Changes to an antibody Fv directed at a Lactobacillaceae DUF2187 domain-containing protein

The binder, an antibody Fv, covered a surface of the Lactobacillaceae DUF2187 domain-containing protein where strands met a helix and adjoining loops, with aromatic and aliphatic side chains lying among charged ones. All structures and outcomes below were predicted by a structural model and, although plausible, were not verified experimentally.

Target: MAVELKIGDYVAGKKFASLEHDFKGEIEKVYENSVLILIKEFQKADEPIVNEYNHRAVVRKDDAKLIKAAPKPKVVPEKED

Starting design: VH: QVQLVQSGAEVKKPGSSVKVSCKASGGFDPAARHSWVRQAPGQGLEWMGGIIKALGILNYAQKFQGRVTITADESTSTAYMELSSLRSEDTAVYYCARSGVFFSEEDSEFIWGQGTMVTVSS VL: DIQMTQSPSTLSASVGDRVTITCRASQSLKHLFAWYQQKPGKAPKLLIYKASTLQSGVPSRFSGSGSGTEFTLTISSLQPDDFATYYCQQASITPSTFGGGTKVEIK

The two are predicted to dock like this:
Amino acid sequence: MAVELKIGDYVAGKKFASLEHDFKGEIEKVYENSVLILIKEFQKADEPIVNEYNHRAVVRKDDAKLIKAAPKPKVVPEKED
Amino acid sequence: QVQLVQSGAEVKKPGSSVKVSCKASGGFDPAARHSWVRQAPGQGLEWMGGIIKALGILNYAQKFQGRVTITADESTSTAYMELSSLRSEDTAVYYCARSGVFFSEEDSEFIWGQGTMVTVSS
Amino acid sequence: DIQMTQSPSTLSASVGDRVTITCRASQSLKHLFAWYQQKPGKAPKLLIYKASTLQSGVPSRFSGSGSGTEFTLTISSLQPDDFATYYCQQASITPSTFGGGTKVEIK
């Protein structure tokens, strides 16, 4: 059963041509076939590229593996006055 | 299929500015790199700068730093390049181009606008 | 910035010839490297991307190879439609840069 990625999920992102190592971060946006990750954890050797990319990466959904799901929003009951 | 449609040709005087538009018919992709490339008559291709809106990235070639401004309006699916303090050597065809920037994806499609001739003459 | 040295600048060839165009980068590059064909009055047309991947609709006589600092475009058997100017582009390192171009002319 496939896990749908959502905003706030913490994921491992697969390295891409400019980065030498995989990275971890929080999903900021979900597109049709990809996600935008705010990079939180990365190897020191990749720091110049991470800085050039403003600590962000766009990866395919298949290249982002869930580490920790974001909390689901609480259902707020309608006001009962 | 996305098409990039640029604004029409312009004739400008030295010292003035020009702003070229580039509308994406299939919508603006904030994760794509939107670049501006120029070509003077009989010359090669020269990258001017690019924007990747989703990454908050805006880069200019050093030759144009201080004279070029690149912006994008997601609501109208239009990117803009403005070049100020025009000189005769800025006479060129100005192209917008879009490439996919899914950094973990192997796929990259390059789509070019039709070009905008800008002539700078006194 | 990355300097792209494209050679030759002009090449005279006959239909049927094997044509090779080379770009050398001033630093090692990743695979975001492309080749374009341009005819007068037209926007550049993508031929090869990621150094060696043929763009859809481009004839199989075109091929790209190379990695690091040296990249090559090959036309295995030149056709009349192939007389044009060719450019390489690196997009691995910002700012993106183009080679100076190779004009392929009829002999």
């Amino acid at each position: 059963m496939a896990v749908e990625l959502k905003i706030g999920d913490y994921v491992a992102g697969k390295k891409f041509a400019s980065l030498e190592h995989d990275f971890k971060g929080e999903i900021e946006k979900v597109y049709e076939n990809s996600v935008l990750i705010l990079i939180k954890e990365f190897q020191k050797a990749d720091e110049p590229i991470v800085n050039e990319y403003n600590h962000r990466a766009v990866v395919r959904k298949d290249d982002a593996k869930l580490i920790k799901a974001a909390p689901k929003p609480k259902v707020v009951p309608e006001k009962e006055d | 299929q996305v098409q990039l449609v640029q604004s029409g040709a312009e004739v400008k005087k030295p010292g003035s500015s020009v702003k070229v538009s580039c509308k994406a018919s299939g919508g603006f992709d904030p994760a794509a790199r939107h670049s501006w490339v120029r070509q003077a008559p009989g010359q090669g291709l020269e990258w001017m700068g690019g924007i990747i809106k989703a990454l908050g990235i805006l880069n200019y070639a050093q030759k144009f730093q201080g004279r070029v401004t690149i912006t994008a309006d997601e609501s109208t699916s239009t990117a803009y390049m403005e070049l100020s303090s025009l000189r005769s050597e800025d006479t060129a065809v100005y192209y917008c181009a879009r490439s996919g920037v899914f950094f973990s994806e192997e796929d990259s499609e390059f789509i070019w606008g039709q070009g905008t001739m800008v002539t700078v003459s006194s | 910035d990355i300097q792209m040295t494209q050679s030759p600048s002009t090449l005279s060839a006959s239909v049927g010839d094997r044509v090779t165009i080379t770009c050398r980068a001033s630093q090692s590059l990743k695979h975001l490297f492309a080749w374009y064909q341009q005819k007068p009055g037209k926007a550049p047309k993508l031929l090869i991307y990621k150094a060696s991947t043929l763009q859809s609709g481009v004839p199989s006589r075109f091929s790209g190879s190379g990695s690091g600092t040296e990249f090559t475009l090959t036309i295995s058997s030149l056709q009349p439609d192939d007389f044009a100017t060719y450019y390489c582009q690196q997009a691995s390192i910002t700012p993106s840069t183009f080679g100076g171009g190779t004009k392929v002319e009829i002999k």

Numbering runs sequentially along each chain. Binder residues are marked HC (heavy chain) or LC (light chain), and unmarked residues belong to the target. Each mutant was made from and compared with the reference, the best design so far, initially the starting design.

1. HC P30R/F102L/F103Y changed HC Pro30, which lay against Tyr31, HC Phe102, against Ser34 and Val58, and HC Phe103, against Phe16 and Tyr53. Predicted binding was weaker. The mutant could not be placed reliably, so contacts offered no explanation.

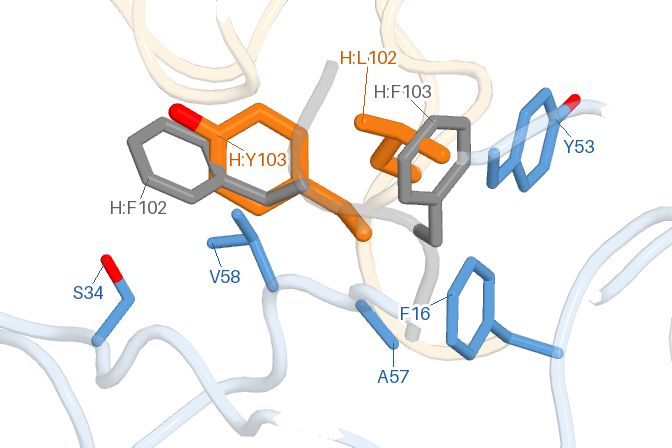
HC F102L/F103Y near Phe16, Tyr53 and Val58, with old side chains gray, new ones orange and target residues blue. In every panel, a dashed line is a polar contact in that particular model; the text follows the consensus of the predictions, so the two can differ.

2. In HC L55W/F103Y, the same change at HC Phe103 accompanied replacement of HC Leu55, which touched Arg56 and hydrogen-bonded through its backbone to Asn54. The result was a predicted loss. The binding geometry was uncertain, leaving the cause open.

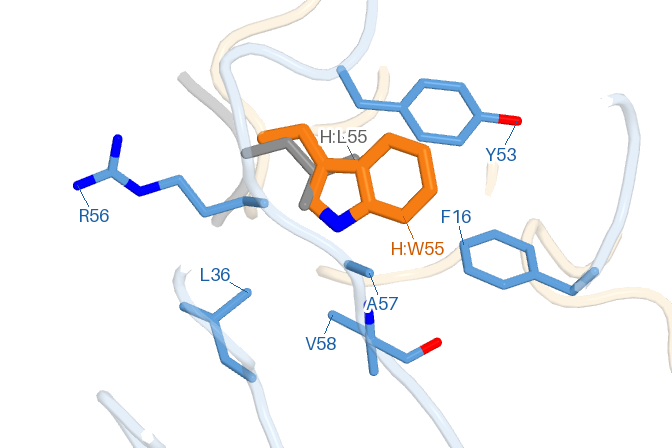
HC L55W near Phe16, Tyr53 and Arg56.

3. HC A31H/L55M/I57T/F103L altered residues touching, respectively, Val58, Asn54 and Arg56, Tyr53, and Phe16 and Tyr53. Predicted binding was essentially unchanged, and the reference was retained. HC His31 hydrogen-bonded to Tyr31 and HC Met55 spread over Tyr53, Arg56 and Val58, whereas HC Thr57 and HC Leu103 only grazed the target. Added and diminished contacts may have cancelled out.

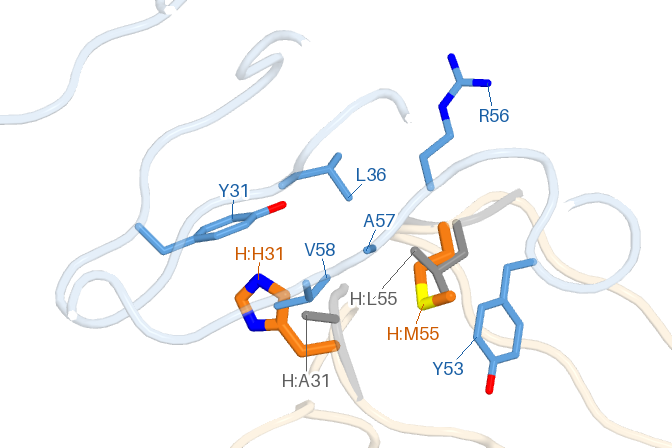
HC A31H/L55M near Tyr31, Tyr53 and Val58.

4. HC F103D with LC L32W/I93R replaced the ring beside Phe16 and Tyr53 and two residues lacking persistent contacts. A large predicted gain made this mutant the reference. The Fv shifted, HC Asp103 formed a main-chain hydrogen bond with the Ala17 backbone, and LC Arg93 made a salt bridge with Glu52, while LC Trp32 found no stable partner. HC Phe102 took over Phe16, and HC Ile52 and HC Val101 covered Tyr53. Adding polar pairings while keeping these aromatics covered probably helped, although no change was isolated.

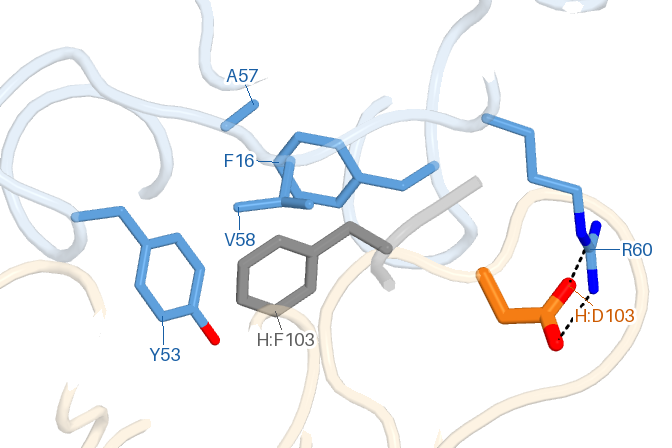
HC F103D near Phe16, Tyr53 and Arg60.

5. HC I57L/D103E was combined with LC A91S/S92Y. Beforehand, HC Ile57 touched Tyr53, HC Asp103 bonded to Ala17, LC Ala91 had no regular partner, and LC Ser92 skimmed Ile49 and Glu52. Predicted binding was stronger, and all four changes were carried forward. In a shifted pose, HC Leu57 kept Tyr53, HC Glu103 lay along Lys14 and Lys15, and LC Ser91 brushed Ser18. LC Tyr92 rested on Ser18 and Ile49, its backbone hydrogen-bonding to Ser18. The longer side chains plausibly helped by reaching more of the loop and helix.

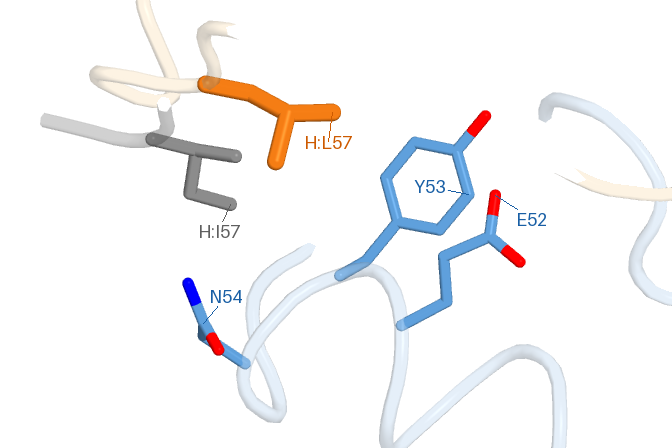
HC I57L near Glu52, Tyr53 and Asn54.

6. HC V101R with LC T94I replaced a valine that touched Phe16 and Ala17, pairing with the latter's backbone, and a threonine hydrogen-bonded to Glu52. Predicted binding was much weaker. The Fv moved, HC Arg101 made no lasting contact, and LC Ile94 scarcely reached Glu52. Arginine probably suited the nonpolar site poorly, and isoleucine had no hydroxyl to offer the carboxylate.

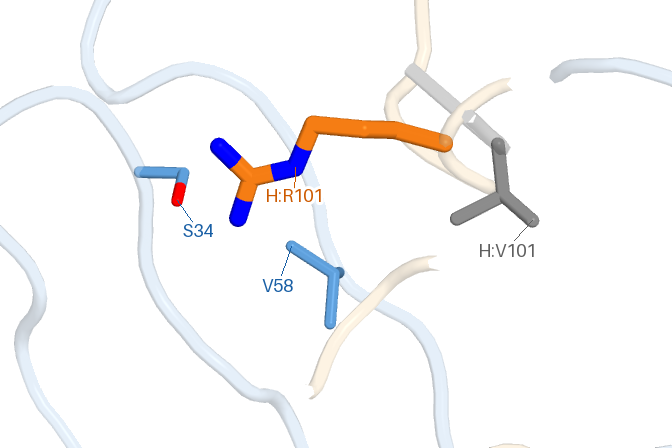
HC V101R near Ser34 and Val58, with the old binder superposed on the new pose.

7. HC V101F with LC K30S/W32Y changed the same valine, along with LC Lys30, beside Glu20, and LC Trp32, which by now covered Ala17 and Ser18 and hydrogen-bonded to Glu20. The predicted loss was large. No dependable pose emerged, although disturbing several contacts with one loop was a possible cause.

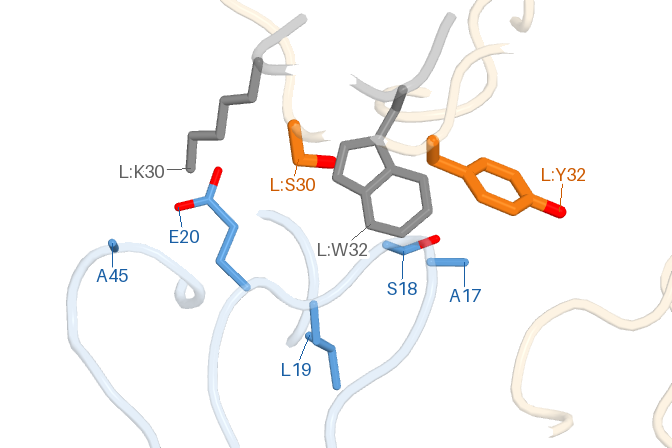
LC K30S/W32Y near Ala17, Ser18 and Glu20.

8. HC A54G with LC S91H/Y92N altered an alanine touching and backbone-bonded to Tyr31, a serine near Ser18, and the tyrosine spanning Ser18 and Ile49. These changes were expected to reduce affinity greatly. HC Gly54 and LC Asn92 kept their backbone hydrogen bonds but lost their packing, and LC His91 stayed marginal, suggesting that those bonds alone were insufficient.

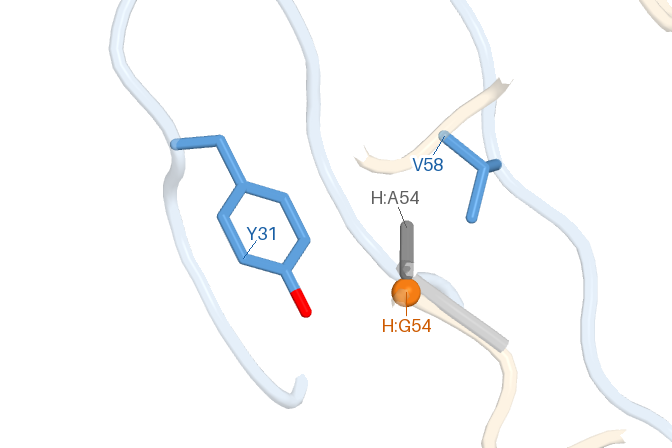
HC A54G near Tyr31 and Val58.

9. HC I52V/A54L/F102L was paired with LC Y92R. HC Ile52 had grazed Tyr53, HC Ala54 had met Tyr31, HC Phe102 had covered Val58, Val59 and Arg60, and LC Tyr92 had spanned Ser18 and Ile49. Much weaker binding was predicted. The complex was too uncertain to assign a cause.

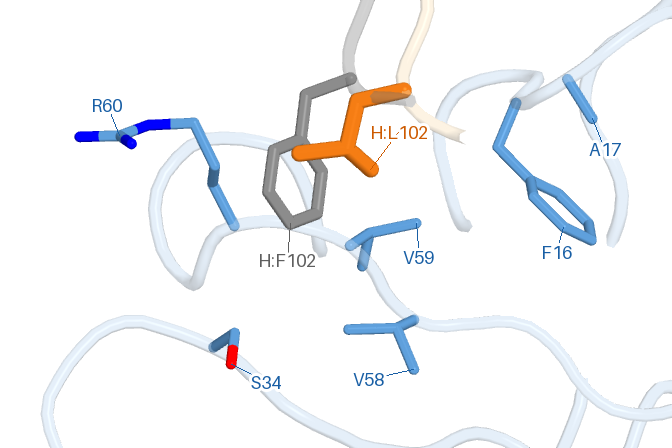
HC F102L near Val58, Val59 and Arg60.

10. HC E105Y with LC S91N replaced a glutamate salt-bridged to Arg60 and a serine lightly touching Ser18. A large predicted loss followed. Neither new residue engaged the target consistently, and HC Ala54 left Tyr31 while HC Leu55 left Phe16. Removing the charge pair probably contributed.

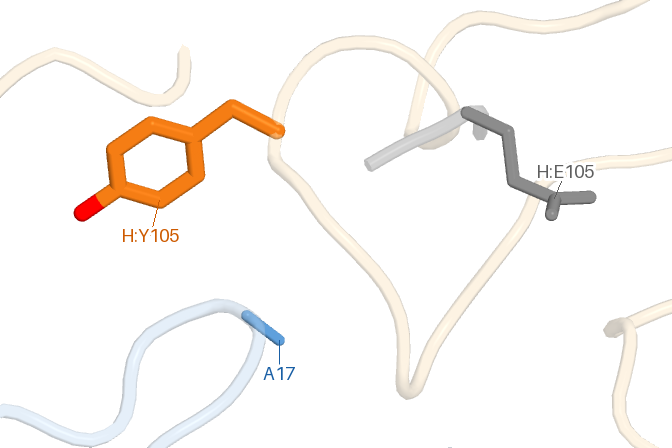
HC E105Y and Ala17, with the old binder superposed on the new pose.

11. HC R33S/F102L with LC T94G changed an arginine hydrogen-bonded to Tyr53, the ring over Val58 to Arg60, and the threonine holding Glu52. Predicted binding was far weaker. HC Ser33 was disengaged, HC Leu102 kept only Val58, and LC Gly94 retained just the backbone bond to Glu52. The smaller side chains apparently gave up contacts without supplying replacements.

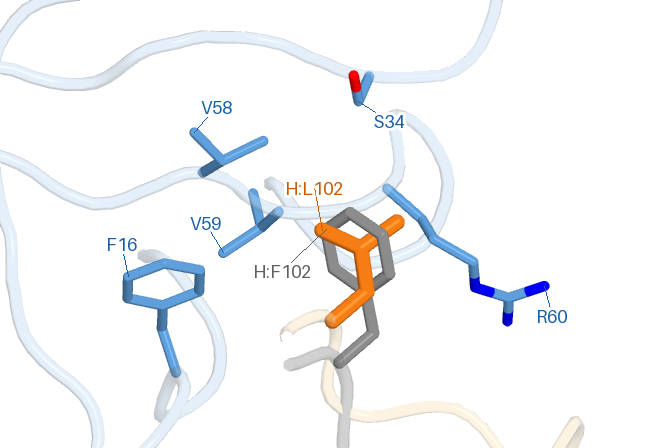
HC F102L near Phe16, Val58 and Arg60.

12. HC A54L with LC Y92W enlarged the residue on Tyr31 and the one on Ser18 and Ile49. The pair was expected to reduce affinity sharply. HC Leu54 still touched Tyr31 and LC Trp92 still touched Ile49, but both lost their backbone hydrogen bonds, perhaps because the extra bulk displaced the main chain.

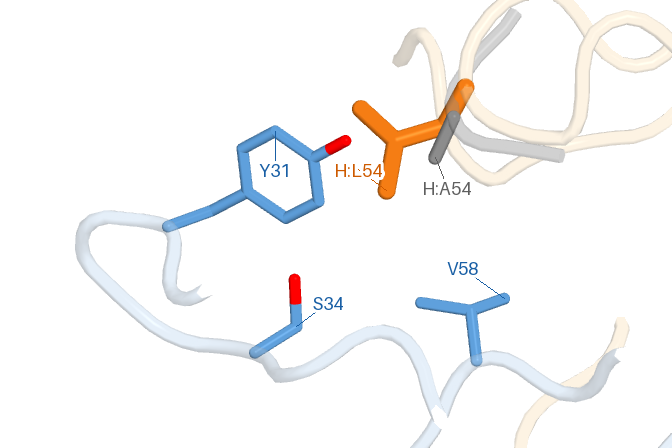
HC A54L near Tyr31, Ser34 and Val58.

13. HC L55Y/S104V with LC K30D replaced a leucine nestled among Phe16, Tyr53 and Arg56 to Val58, a serine hydrogen-bonded to Asp63, and the lysine beside Glu20. The outcome was a large predicted loss. Without a trustworthy pose, crowding, the missing hydroxyl and repulsion from Glu20 remained conjectures.

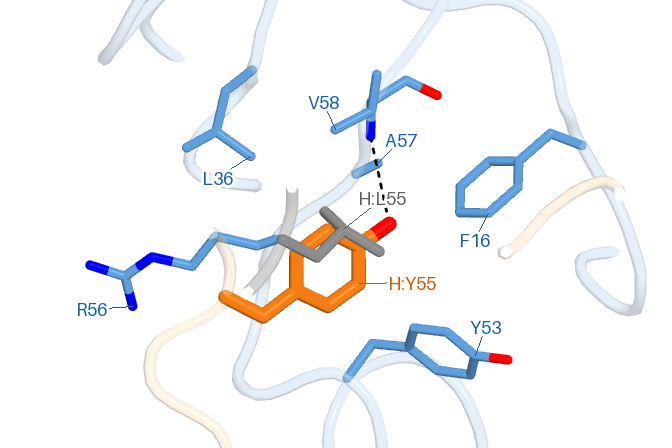
HC L55Y near Phe16, Tyr53 and Val58.

14. HC F102I with LC K30R/Y92N altered the residues on Val58 to Arg60, on Glu20, and on Ser18 and Ile49. Predicted binding was much weaker. LC Arg30 gained a Glu20 salt bridge and hydrogen bonds to the Ala17 and Leu19 backbones, but approached the like-charged Lys15. HC Ile102 kept only Val58, LC Asn92 kept only its backbone bond, and HC Val101 released Ala17. These costs seemingly outweighed the new bonds.

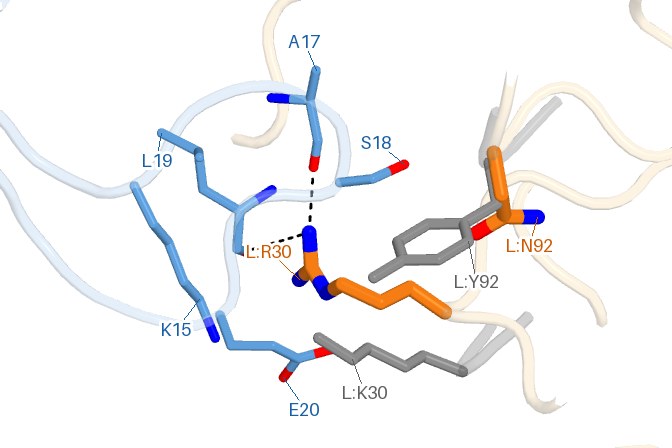
LC K30R/Y92N near Lys15, Ser18 and Glu20, with the old binder superposed on the new pose.

15. HC L57S with LC Y92H changed the leucine on Tyr53 and the tyrosine on Ser18 and Ile49. A large loss was predicted. HC Ser57 kept Tyr53 and bonded to the Glu52 backbone, but LC His92 merely brushed Ile49. Loss of its Ser18 contacts, and of the HC Arg33 and HC Ala54 hydrogen bonds, may have been responsible.

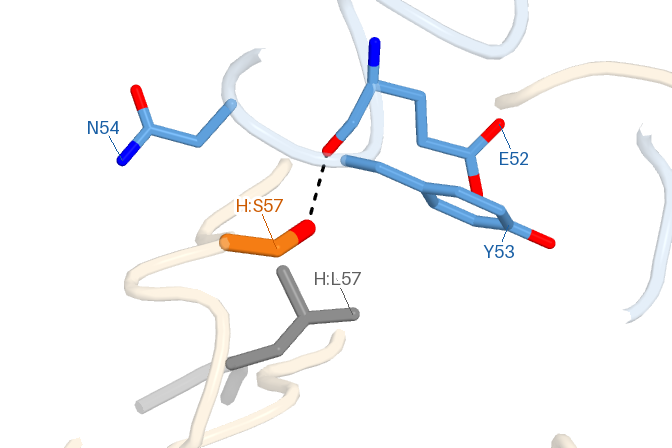
HC L57S near Glu52, Tyr53 and Asn54.

16. HC F102S/E105D replaced the ring over Val58 to Arg60 and the glutamate paired with Arg60. The changes were expected to enhance affinity, and the mutant became the reference. HC Ser102 touched Val59 and hydrogen-bonded to Asp63 and the Arg60 backbone, while HC Asp105 preserved the salt bridge. Elsewhere, HC Glu103 paired with Lys15, and HC Ala54 reached Val58 but lost its hydrogen bond to Tyr31. The hydroxyl's bonds, unavailable to leucine or isoleucine, may have helped, although the shorter acid could also have contributed.

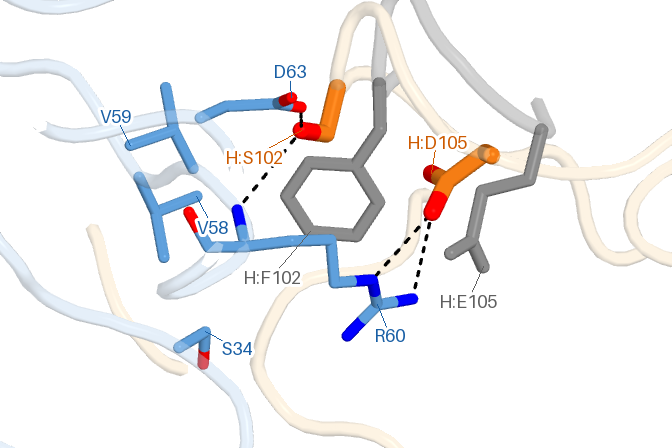
HC F102S/E105D near Val59, Arg60 and Asp63.

17. HC L55F/S102D/S104I with LC Y92W altered the leucine among Phe16, Tyr53 and Val58, both serines bonded to Asp63, and the tyrosine on Ser18 and Ile49. Predicted binding was weaker. In a shifted pose, HC Phe55 additionally reached Leu36, but HC Asp102 touched only Phe16, HC Ile104 lacked a stable partner, and LC Trp92 touched only Ser18. Losing the hydrogen bonds to Asp63 was a likely contributor.

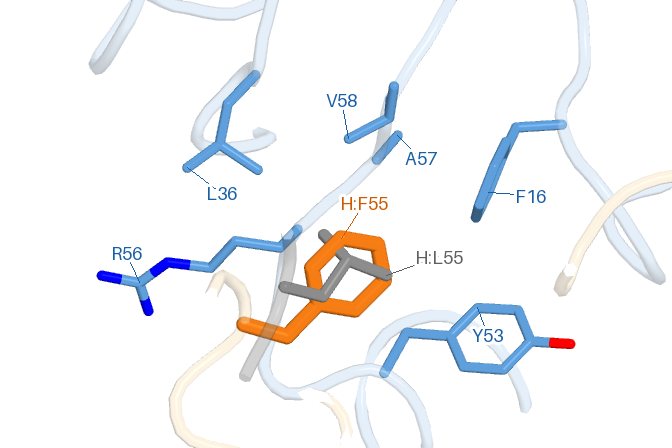
HC L55F near Phe16, Leu36 and Tyr53.

The best design was mutant 16, which carried HC I57L/F102S/F103E/E105D and LC L32W/A91S/S92Y/I93R. Its interface was modelled with confidence, and its predicted binding was much stronger than that of the starting design.

Final design: VH: QVQLVQSGAEVKKPGSSVKVSCKASGGFDPAARHSWVRQAPGQGLEWMGGIIKALGLLNYAQKFQGRVTITADESTSTAYMELSSLRSEDTAVYYCARSGVSESDEDSEFIWGQGTMVTVSS VL: DIQMTQSPSTLSASVGDRVTITCRASQSLKHWFAWYQQKPGKAPKLLIYKASTLQSGVPSRFSGSGSGTEFTLTISSLQPDDFATYYCQQSYRTPSTFGGGTKVEIK

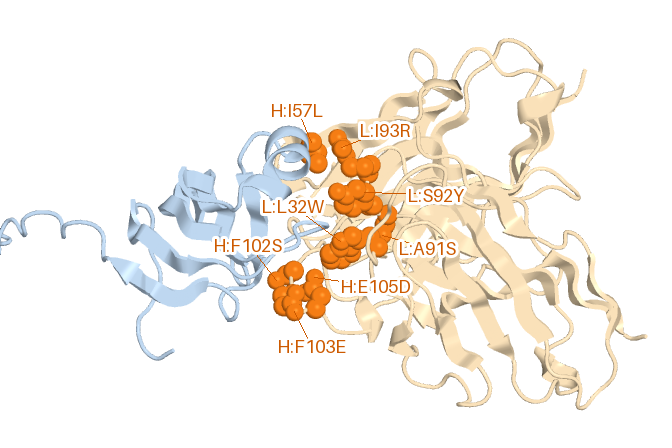
The final complex, with the target pale blue, the binder pale orange and side chains differing from the start as orange spheres.

Overall, the predictions favored aliphatic side chains over the target's nonpolar patch: alanine at HC 54 against Tyr31 and Val58, leucines at HC 55 and HC 57 around Tyr53, and valine at HC 101 against Phe16, its backbone paired with Ala17. Around this patch they favored complementary polar groups. These were acids at HC 29 and HC 105 for Arg60 and at HC 103 for Lys15, serines at HC 102 and HC 104 for Asp63, HC Arg33 for Tyr53, and LC Arg93 and LC Thr94 for Glu52. Aromatic side chains suited the loop around Ser18, with LC Trp32 reaching Glu20 and LC Tyr92 bridging to Ile49.

The predictions disfavored mutants that replaced LC Tyr92, enlarged HC Val101, resized HC Ala54, put an aromatic at HC 55 or leucine or isoleucine at HC 102, or removed the polar partners of Glu52, Arg60 and Asp63. Because every mutant combined several changes, each of these preferences remained an inference.